Side-chain replacements in a nanobody designed against a Nocardia SnoaL-like domain

The starting design was a 113-residue nanobody (VHH), modelled lying mainly across the strands of its target, a SnoaL-like domain from Nocardia. All structures and binding effects described here, however plausible, were computed rather than measured.

Target sequence: MHTNRPSHSDATSTHDSVHRHATVAVPHVGPQPARRLSGAIRRAALTGTFALLAAAATACTAGGGAAPMDSVRDDEAEISRLVTRLGVALDEHDFQALPQLFTPEATATTPGGTAVGRDKVIAQATRNHTDFPNLQHIVSGVLVDVNGDRAEVRANLVGYFGRADDPEPVRRIGGVYRFGAVRTEDGWRFDALTVRQVWRIERETAA

Starting nanobody: DVQLVESGGGLVQPGGSLRLSCAASESIAGIFFLAWYRQGPGEQRELVAVIDIDGNTGYADSVKGRFTISRDNAKNMVYLLMSNLRPEDTAVYYCNRGSPDPWGQGTQVTVSS

In silico complex, binder last:
Amino acid sequence: MHTNRPSHSDATSTHDSVHRHATVAVPHVGPQPARRLSGAIRRAALTGTFALLAAAATACTAGGGAAPMDSVRDDEAEISRLVTRLGVALDEHDFQALPQLFTPEATATTPGGTAVGRDKVIAQATRNHTDFPNLQHIVSGVLVDVNGDRAEVRANLVGYFGRADDPEPVRRIGGVYRFGAVRTEDGWRFDALTVRQVWRIERETAA
Amino acid sequence: DVQLVESGGGLVQPGGSLRLSCAASESIAGIFFLAWYRQGPGEQRELVAVIDIDGNTGYADSVKGRFTISRDNAKNMVYLLMSNLRPEDTAVYYCNRGSPDPWGQGTQVTVSS
């Protein structure tokens, strides 16, 4: 006779459901067809103006049409790597890597305000991350629009912020990155970024 | 090419106010970042204020609390409201997205006497 319910589930686990297991499976950013924007695609002034990085193999004999396509794809890849490098530098507290991602005039906007100038951008990033030894910036949904020597980037961000002695994050944020990027003599660099916060979960602390 | 045309400059006394306008030749609704720069006599061009697509703003320390940037996507306009003007604010003011974009003629602001 089946007299028991397997009902010893902890009903109190729904007691304070202000938090959800908002574990969002972050989709990997797969290769996507480059959306070609109008504008001058500048060839790198490297020793191989025909040196598409990948792509002598695609030598489209159609009068250089492949070169603009390969250059846009290379630009998008480089800019996407900047987004990745930013997250890695923050997560690993490698704040000395940050200056090489930004132009001198760069700005960074967060809900707390906007830093104007690269040194202030780095100082703001350092202040916001130094006290969290356990960090993850998970970035997905990356869209890159290149127009000549300028690009605009949109991405989703989920950030996890943890303290040294705690296996659980004390703060989780969800947001949208928006970047401006420009081609410089040394490659692509961010000249602006914004984090627009969409949601935030702070773990309650005793009053 | 996107053209950004500045206007609204002039001569003002210290402590005065001006509003600069920047008219865009194309829609600005999709532009992530727009900014005001200035270049004083014998000086390098410097960023003064920035506004993003969501309306968040940032300011150089020298103008914080005195200048306000805004954007009106319906009118394709960016504005810089300048108040409590000082002689050191004398410059040609430019509206731009930044360095690789072409610079317009700018609009002269002169704060004197």

Numbering ran sequentially along each chain, without an antibody scheme. In CDR1, binder Phe32 and Phe33 lay against the target strands bearing Glu152, Arg178 and Thr194. CDR2 reached target Thr107, Thr109, Thr114, Arg178, Thr194 and Arg196, while CDR3 gathered around target Arg150. The framework added a salt bridge from binder Asp61 to target Lys120. This nanobody was the initial reference, the running best from which each design was made and against which it was compared.

The first design carried p.Phe33Ala/p.Arg97Ser. Binder Phe33 had rested on target Arg178 to Gly180 and Ala192 to Thr194, and binder Arg97, in CDR3, had contacted target Arg150 and formed a salt bridge with Glu152. The design scored far below the reference. It could not be placed reliably on the target, perhaps because both side chains were cut short, though their effects were not separated.

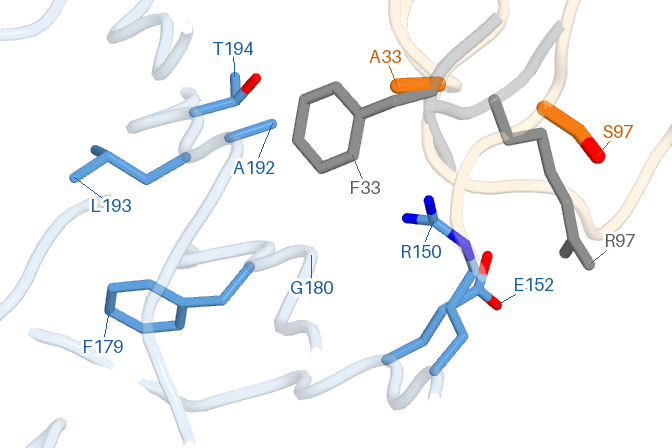
Replacements p.Phe33Ala/p.Arg97Ser overlaid on the reference pose, with old side chains gray, new ones orange and target residues, including Glu152 and Phe179, blue. Each close-up shows one of several predicted models, with close polar atoms joined by dashes; some don't hold up in repeat predictions, and the text doesn't count them.

In p.Arg97Lys/p.Gly98Leu, two CDR3 neighbours changed, both of which had made backbone hydrogen bonds to target Arg150. The pair was expected to hurt greatly, and no dependable complex emerged. Keeping a positive charge was not enough here; lysine's different reach or leucine's bulk may have disturbed the loop.

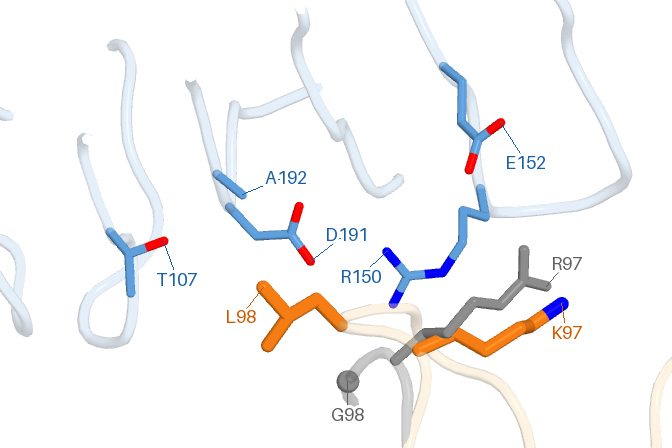
Replacements p.Arg97Lys/p.Gly98Leu overlaid on the reference pose near target Arg150, Glu152 and Asp191.

The next design, p.Val50Ala/p.Tyr59Lys, altered CDR2, where Val50 had leaned on target Thr107 and Tyr59 had only grazed target Val116. It was far inferior by the score, and its position was uncertain. Lost packing at Thr107 was a possible cause, but the new lysine could also have contributed.

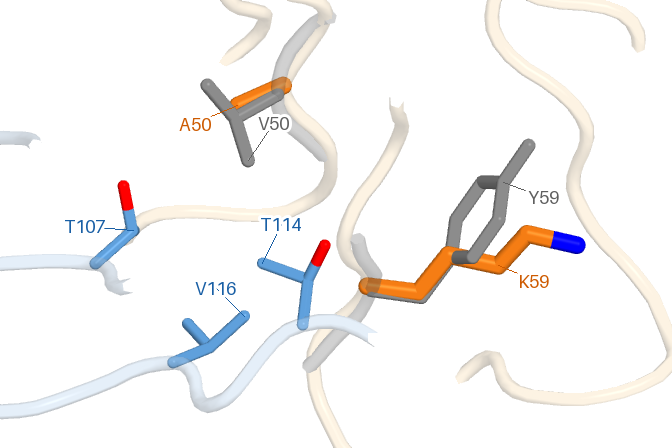
Replacements p.Val50Ala/p.Tyr59Lys overlaid on the reference pose near target Thr107, Thr114 and Val116.

With p.Gly58Glu, a CDR2 glycine that had lightly touched target Thr114 and Val116 acquired a side chain. This design scored far below the reference and had no convincing placement. There was probably little room for a long, charged group so near the target strand.

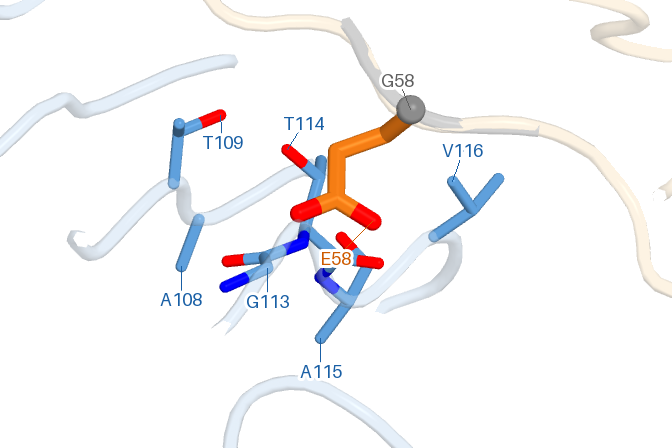
Replacement p.Gly58Glu overlaid on the reference pose near target Thr109, Thr114 and Val116.

The replacement p.Phe33Met changed only the CDR1 ring that had covered target Phe179, Gly180, Ala192 and their neighbours. It was expected to hurt severely. No reliable contacts could be assigned, but the result suggested that this patch needed the broad, flat shape of a ring, which a flexible hydrophobic chain could not supply.

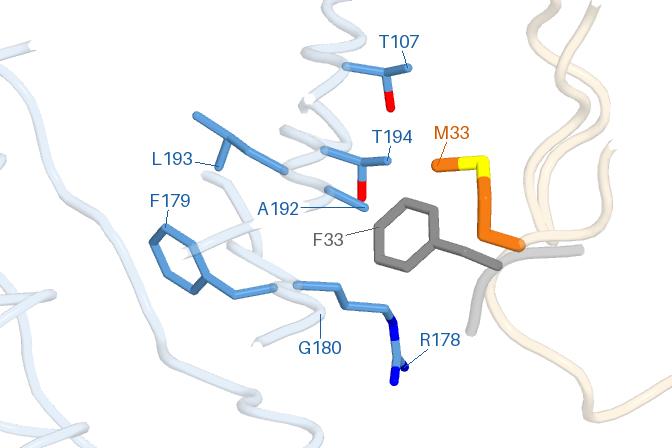
Replacement p.Phe33Met among target Arg178, Phe179, Gly180 and Ala192.

In p.Arg97Tyr, an aromatic residue took the place of the CDR3 arginine lying against target Arg150 and paired with Glu152. By the score it was greatly inferior, and the binding mode was unresolved. Tyrosine removed a like-charge encounter with Arg150, but the salt bridge it could not make was presumably worth more.

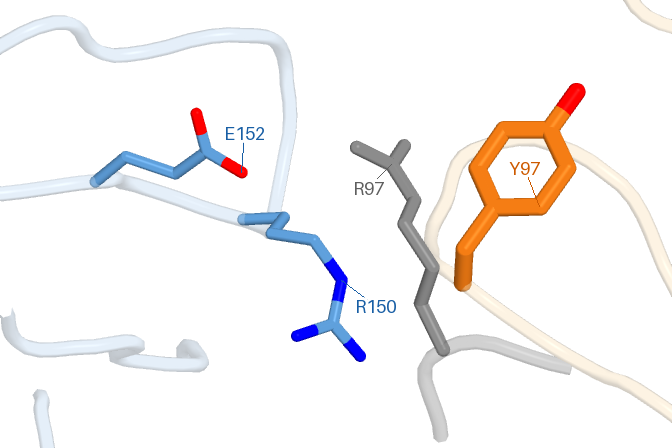
Replacement p.Arg97Tyr overlaid on the reference pose near target Arg150 and Glu152.

Further along CDR3, p.Pro100Ile/p.Asp101Gln replaced a proline resting on target Val182 and an aspartate salt-bridged to target Arg150. The design scored far above the reference and took its place, so both replacements were carried forward. Binder Ile100 lay against Arg150 and Val182, and both new residues made backbone hydrogen bonds to Arg150, while those from binder Arg97 and Gly98 disappeared. Binder Asn96 gained a hydrogen bond to target Arg150, binder Ser99 a backbone bond to target Asp191, and binder Leu47 contact with target Thr107. Removing proline may have let the loop settle more favorably, although neither replacement was tested alone.

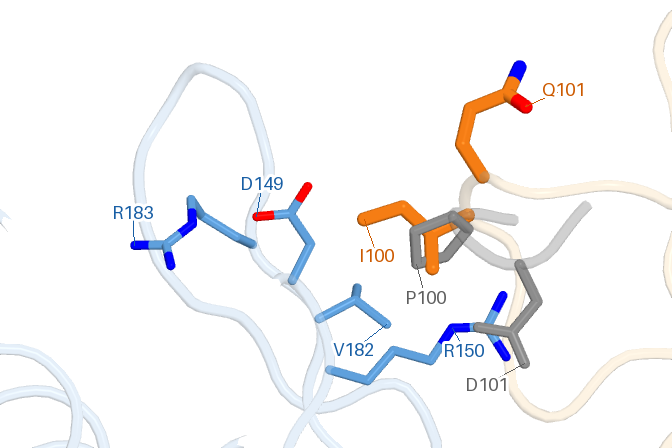
Replacements p.Pro100Ile/p.Asp101Gln beside target Asp149, Arg150 and Val182.

The replacement p.Asp52Asn neutralized a CDR2 residue that had hydrogen-bonded to target Thr194. It was expected to hurt badly and left no trustworthy pose. Because the two side chains are similar in size, the charge or the paired acceptor oxygens of aspartate probably mattered.

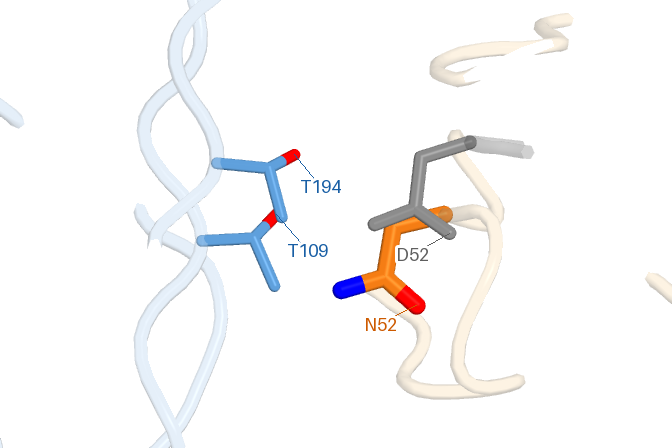
Replacement p.Asp52Asn beside target Thr109 and Thr194.

In CDR1, p.Ile31Leu moved the branch point of a side chain that had just brushed target Glu152. The design scored below the reference. Leucine made the same marginal contact, while binder Ser99 gained a hydrogen bond to target Asp191 and binder Ile100 reached target Asp149. These contacts did not explain the decline.

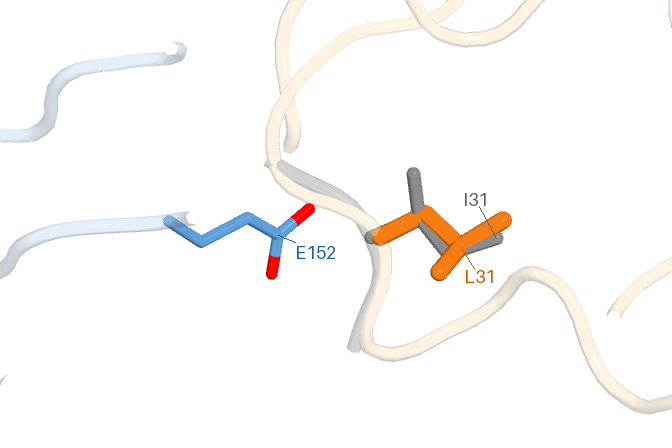
Replacement p.Ile31Leu near target Glu152.

The design p.Asp52Asn/p.Ile100Leu combined the change beside target Thr194 with one at the CDR3 isoleucine touching target Arg150 and Val182. It proved far inferior by the score and could not be positioned with confidence. Asparagine alone had already caused a large drop, so little could be inferred about the leucine.

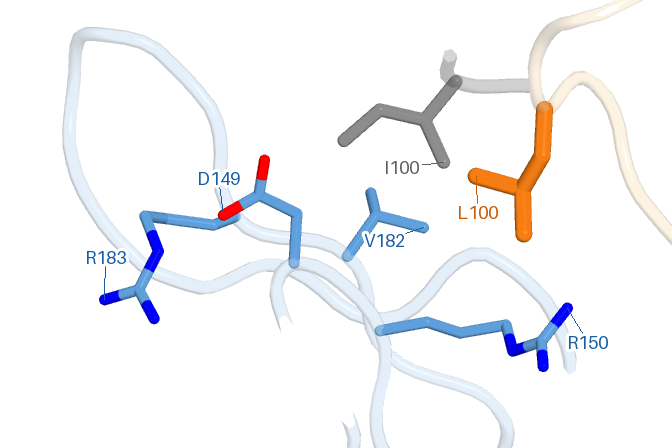
Replacement p.Ile100Leu near target Asp149, Arg150 and Val182.

With p.Arg97Asn, a short amide replaced the binder arginine that still lay along target Arg150 and paired with Glu152. The result scored far below the reference, with no settled orientation. Asparagine lacked both the length and the charge, which again pointed to a need for arginine.

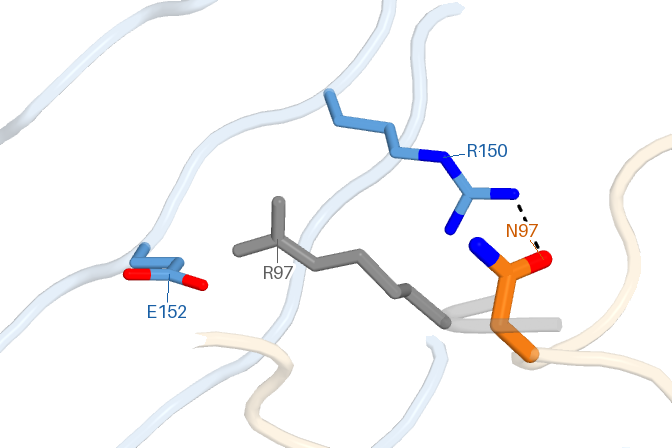
Replacement p.Arg97Asn beside target Arg150 and Glu152.

The replacement p.Gln101Gly removed the side chain from a CDR3 residue with a backbone hydrogen bond to target Arg150. It was expected to help, and this design became the reference. Binder Gly101 only skimmed Arg150, but binder Ser99 added a hydrogen bond and packing at target Asp191, and binder Ile100 reached target Asp149; binder Leu47 left target Thr107. Similar gains had accompanied the lower-scoring p.Ile31Leu, so they were an incomplete explanation. Glycine may also have eased strain in the loop.

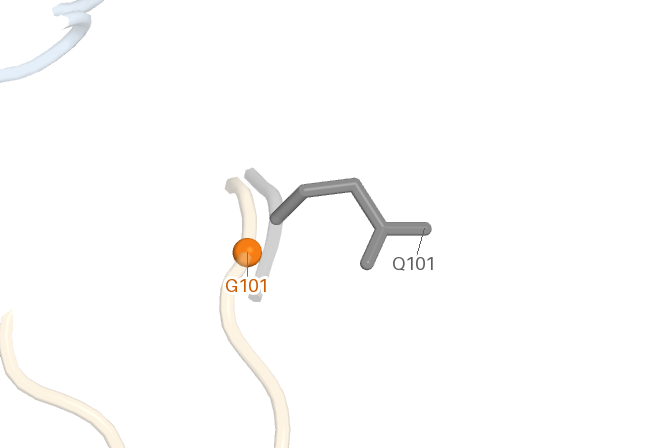
Replacement p.Gln101Gly, with no target residue near enough to be drawn.

In p.Asp52Glu, the CDR2 aspartate that touched and hydrogen-bonded to target Thr194 was lengthened by one carbon. The score marked this design as far inferior, and its placement was unreliable. Together with the asparagine result, this suggested that the site required both the carboxylate and its short reach.

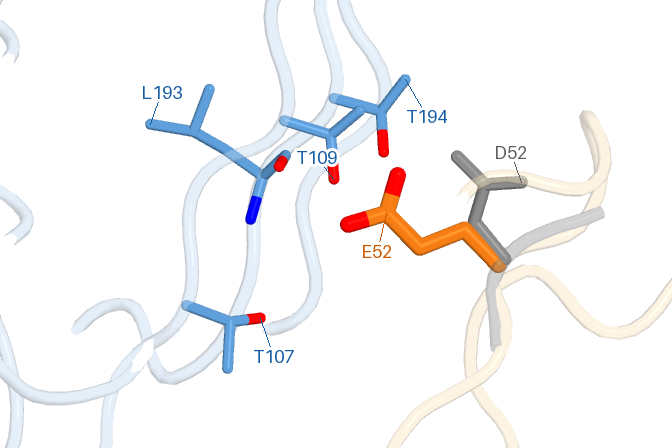
Replacement p.Asp52Glu overlaid on the reference pose near target Thr107, Thr109 and Thr194.

The design p.Val50Ser/p.Gly58Tyr changed the CDR2 valine against target Thr107 and the glycine skirting target Thr114 and Val116. It was expected to hurt greatly and yielded no credible complex. Serine may have given up nonpolar packing, or tyrosine may have crowded the strand; either fitted the earlier results at these positions.

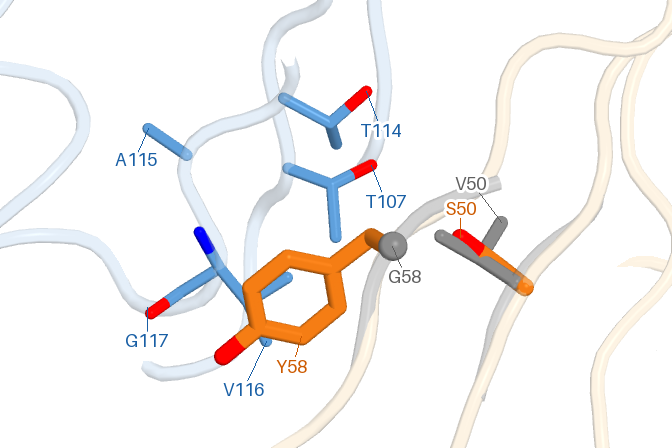
Replacements p.Val50Ser/p.Gly58Tyr overlaid on the reference pose near target Thr107, Thr114 and Val116.

Also in CDR2, p.Asp54Tyr replaced an aspartate that had formed salt bridges with target Arg178 and Arg196. The design was superior by the score and became the reference. Binder Tyr54 hydrogen-bonded to target Arg178 and lay against Arg178, Thr194 and Arg196, while binder Ile53 lost its contact with Arg178. Arginine offers a ring considerable surface, and that packing probably outweighed the lost charge pairs.

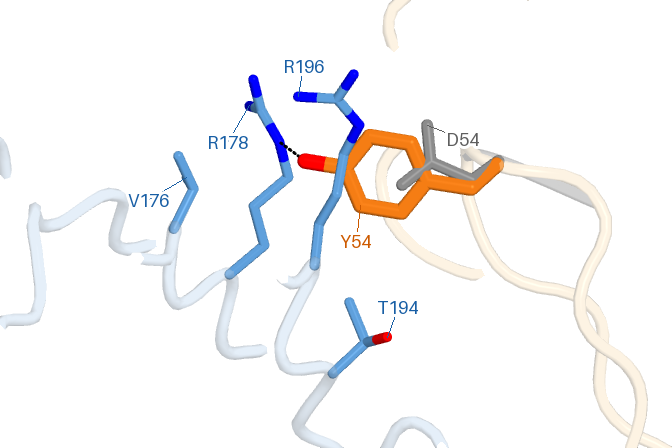
Replacement p.Asp54Tyr among target Val176, Arg178, Thr194 and Arg196.

With p.Ser99Leu, a hydrophobic residue replaced the CDR3 serine that sat against target Asp191 and bonded to it through backbone and side chain. This scored far below the reference, and no clear binding mode was found. Leucine could not replace the hydroxyl and was probably too bulky beside the carboxylate.

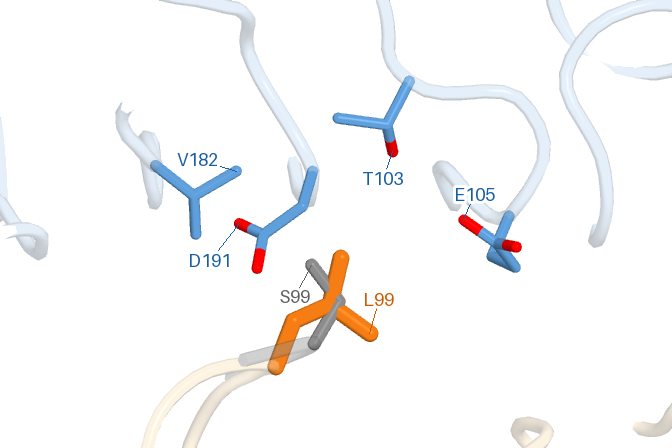
Replacement p.Ser99Leu near target Glu105, Val182 and Asp191.

The CDR1 design p.Ile31His/p.Phe32Glu changed an isoleucine at the fringe of target Glu152 and a phenylalanine spread over target Glu152, Val153, Arg154 and Arg178. It was expected to hurt severely. Binder His31 remained peripheral. Binder Glu32 kept the backbone hydrogen bond to Glu152 and gained a salt bridge to Arg178, but lost the packing on Val153 and Arg154 and brought a like charge near Glu152. Those costs offered a likely reason, though a contribution from histidine was not excluded.

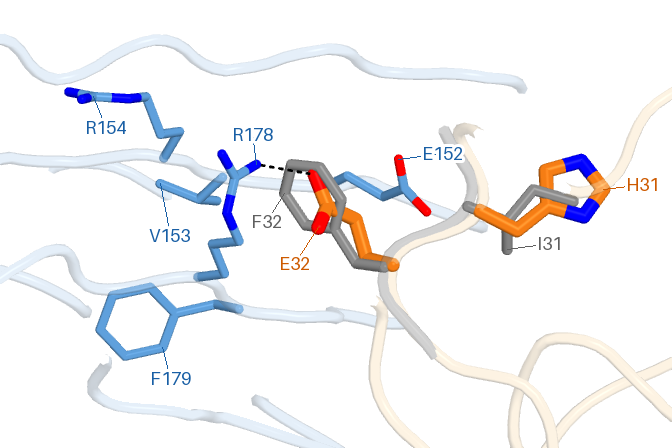
Replacements p.Ile31His/p.Phe32Glu beside target Glu152, Arg154 and Arg178.

In p.Asp52Trp/p.Ser99Lys, larger residues replaced the binder's hydrogen-bond partners for target Thr194 and Asp191, respectively. The design was far inferior by the score and lacked a reliable pose. Although lysine could in principle pair with Asp191, both sites appeared to suit short polar groups, and either replacement might have been responsible.

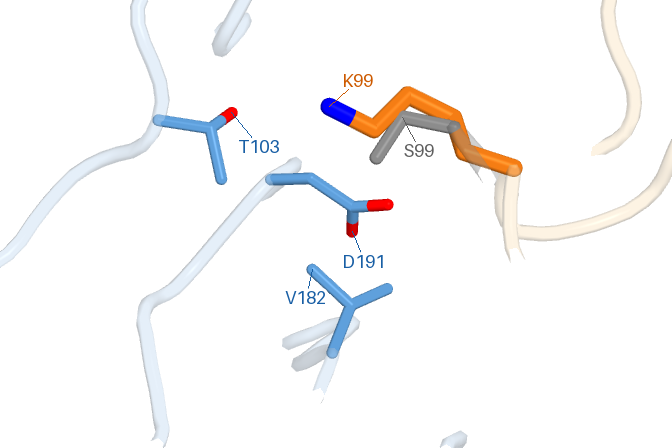
Replacement p.Ser99Lys overlaid on the reference pose near target Thr103, Val182 and Asp191.

The best design overall carried p.Asp54Tyr/p.Pro100Ile/p.Asp101Gly relative to the start. It scored far above the starting nanobody, and its interface was predicted with confidence. In that model, target Arg150 also formed a salt bridge with binder Asp1 and a backbone hydrogen bond with binder Gly101.

Final nanobody: DVQLVESGGGLVQPGGSLRLSCAASESIAGIFFLAWYRQGPGEQRELVAVIDIYGNTGYADSVKGRFTISRDNAKNMVYLLMSNLRPEDTAVYYCNRGSIGPWGQGTQVTVSS

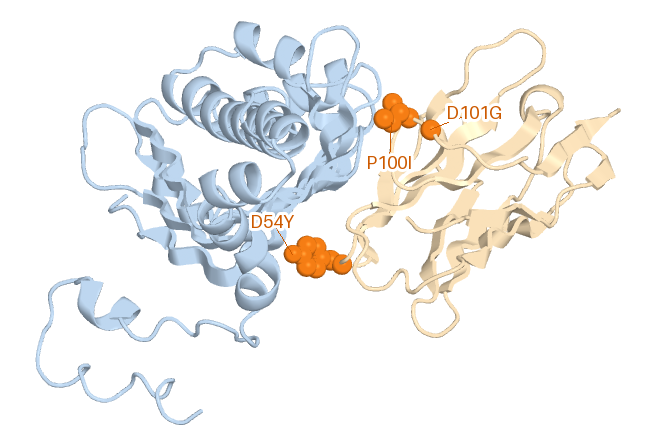
The whole final complex, with the target pale blue, the binder pale orange and side chains differing from the start as orange spheres.

The predictions favored a binder that laid aromatic rings across the target's strands: Phe33 over target Phe179, Gly180 and Ala192, Phe32 against target Glu152, Arg154 and Arg178, and Tyr54 against target Arg178 and Arg196. Around these they favored closely fitted polar partners, namely binder Asp52 for target Thr194, binder Arg97 for target Glu152, and binder Ser99 for target Asp191. In CDR3, the preferred combination was hydrophobic Ile100, resting on target Arg150 and Val182, followed by flexible Gly101. In CDR2, position 58 was best left as glycine, and Val50 appeared worth keeping, although it was never changed alone.

The predictions disfavored removing the ring at binder position 33, enlarging positions 58 or 99, replacing Arg97 and, less certainly, placing an acid at position 32 beside target Glu152. Even conservative replacements at binder positions 31 and 52 scored lower. Salt bridges were an uneven guide: those of binder Asp54 and Asp101 were given up in higher-scoring designs, suggesting that predicted binding to this target depended on shape and packing at least as much as on matching charges.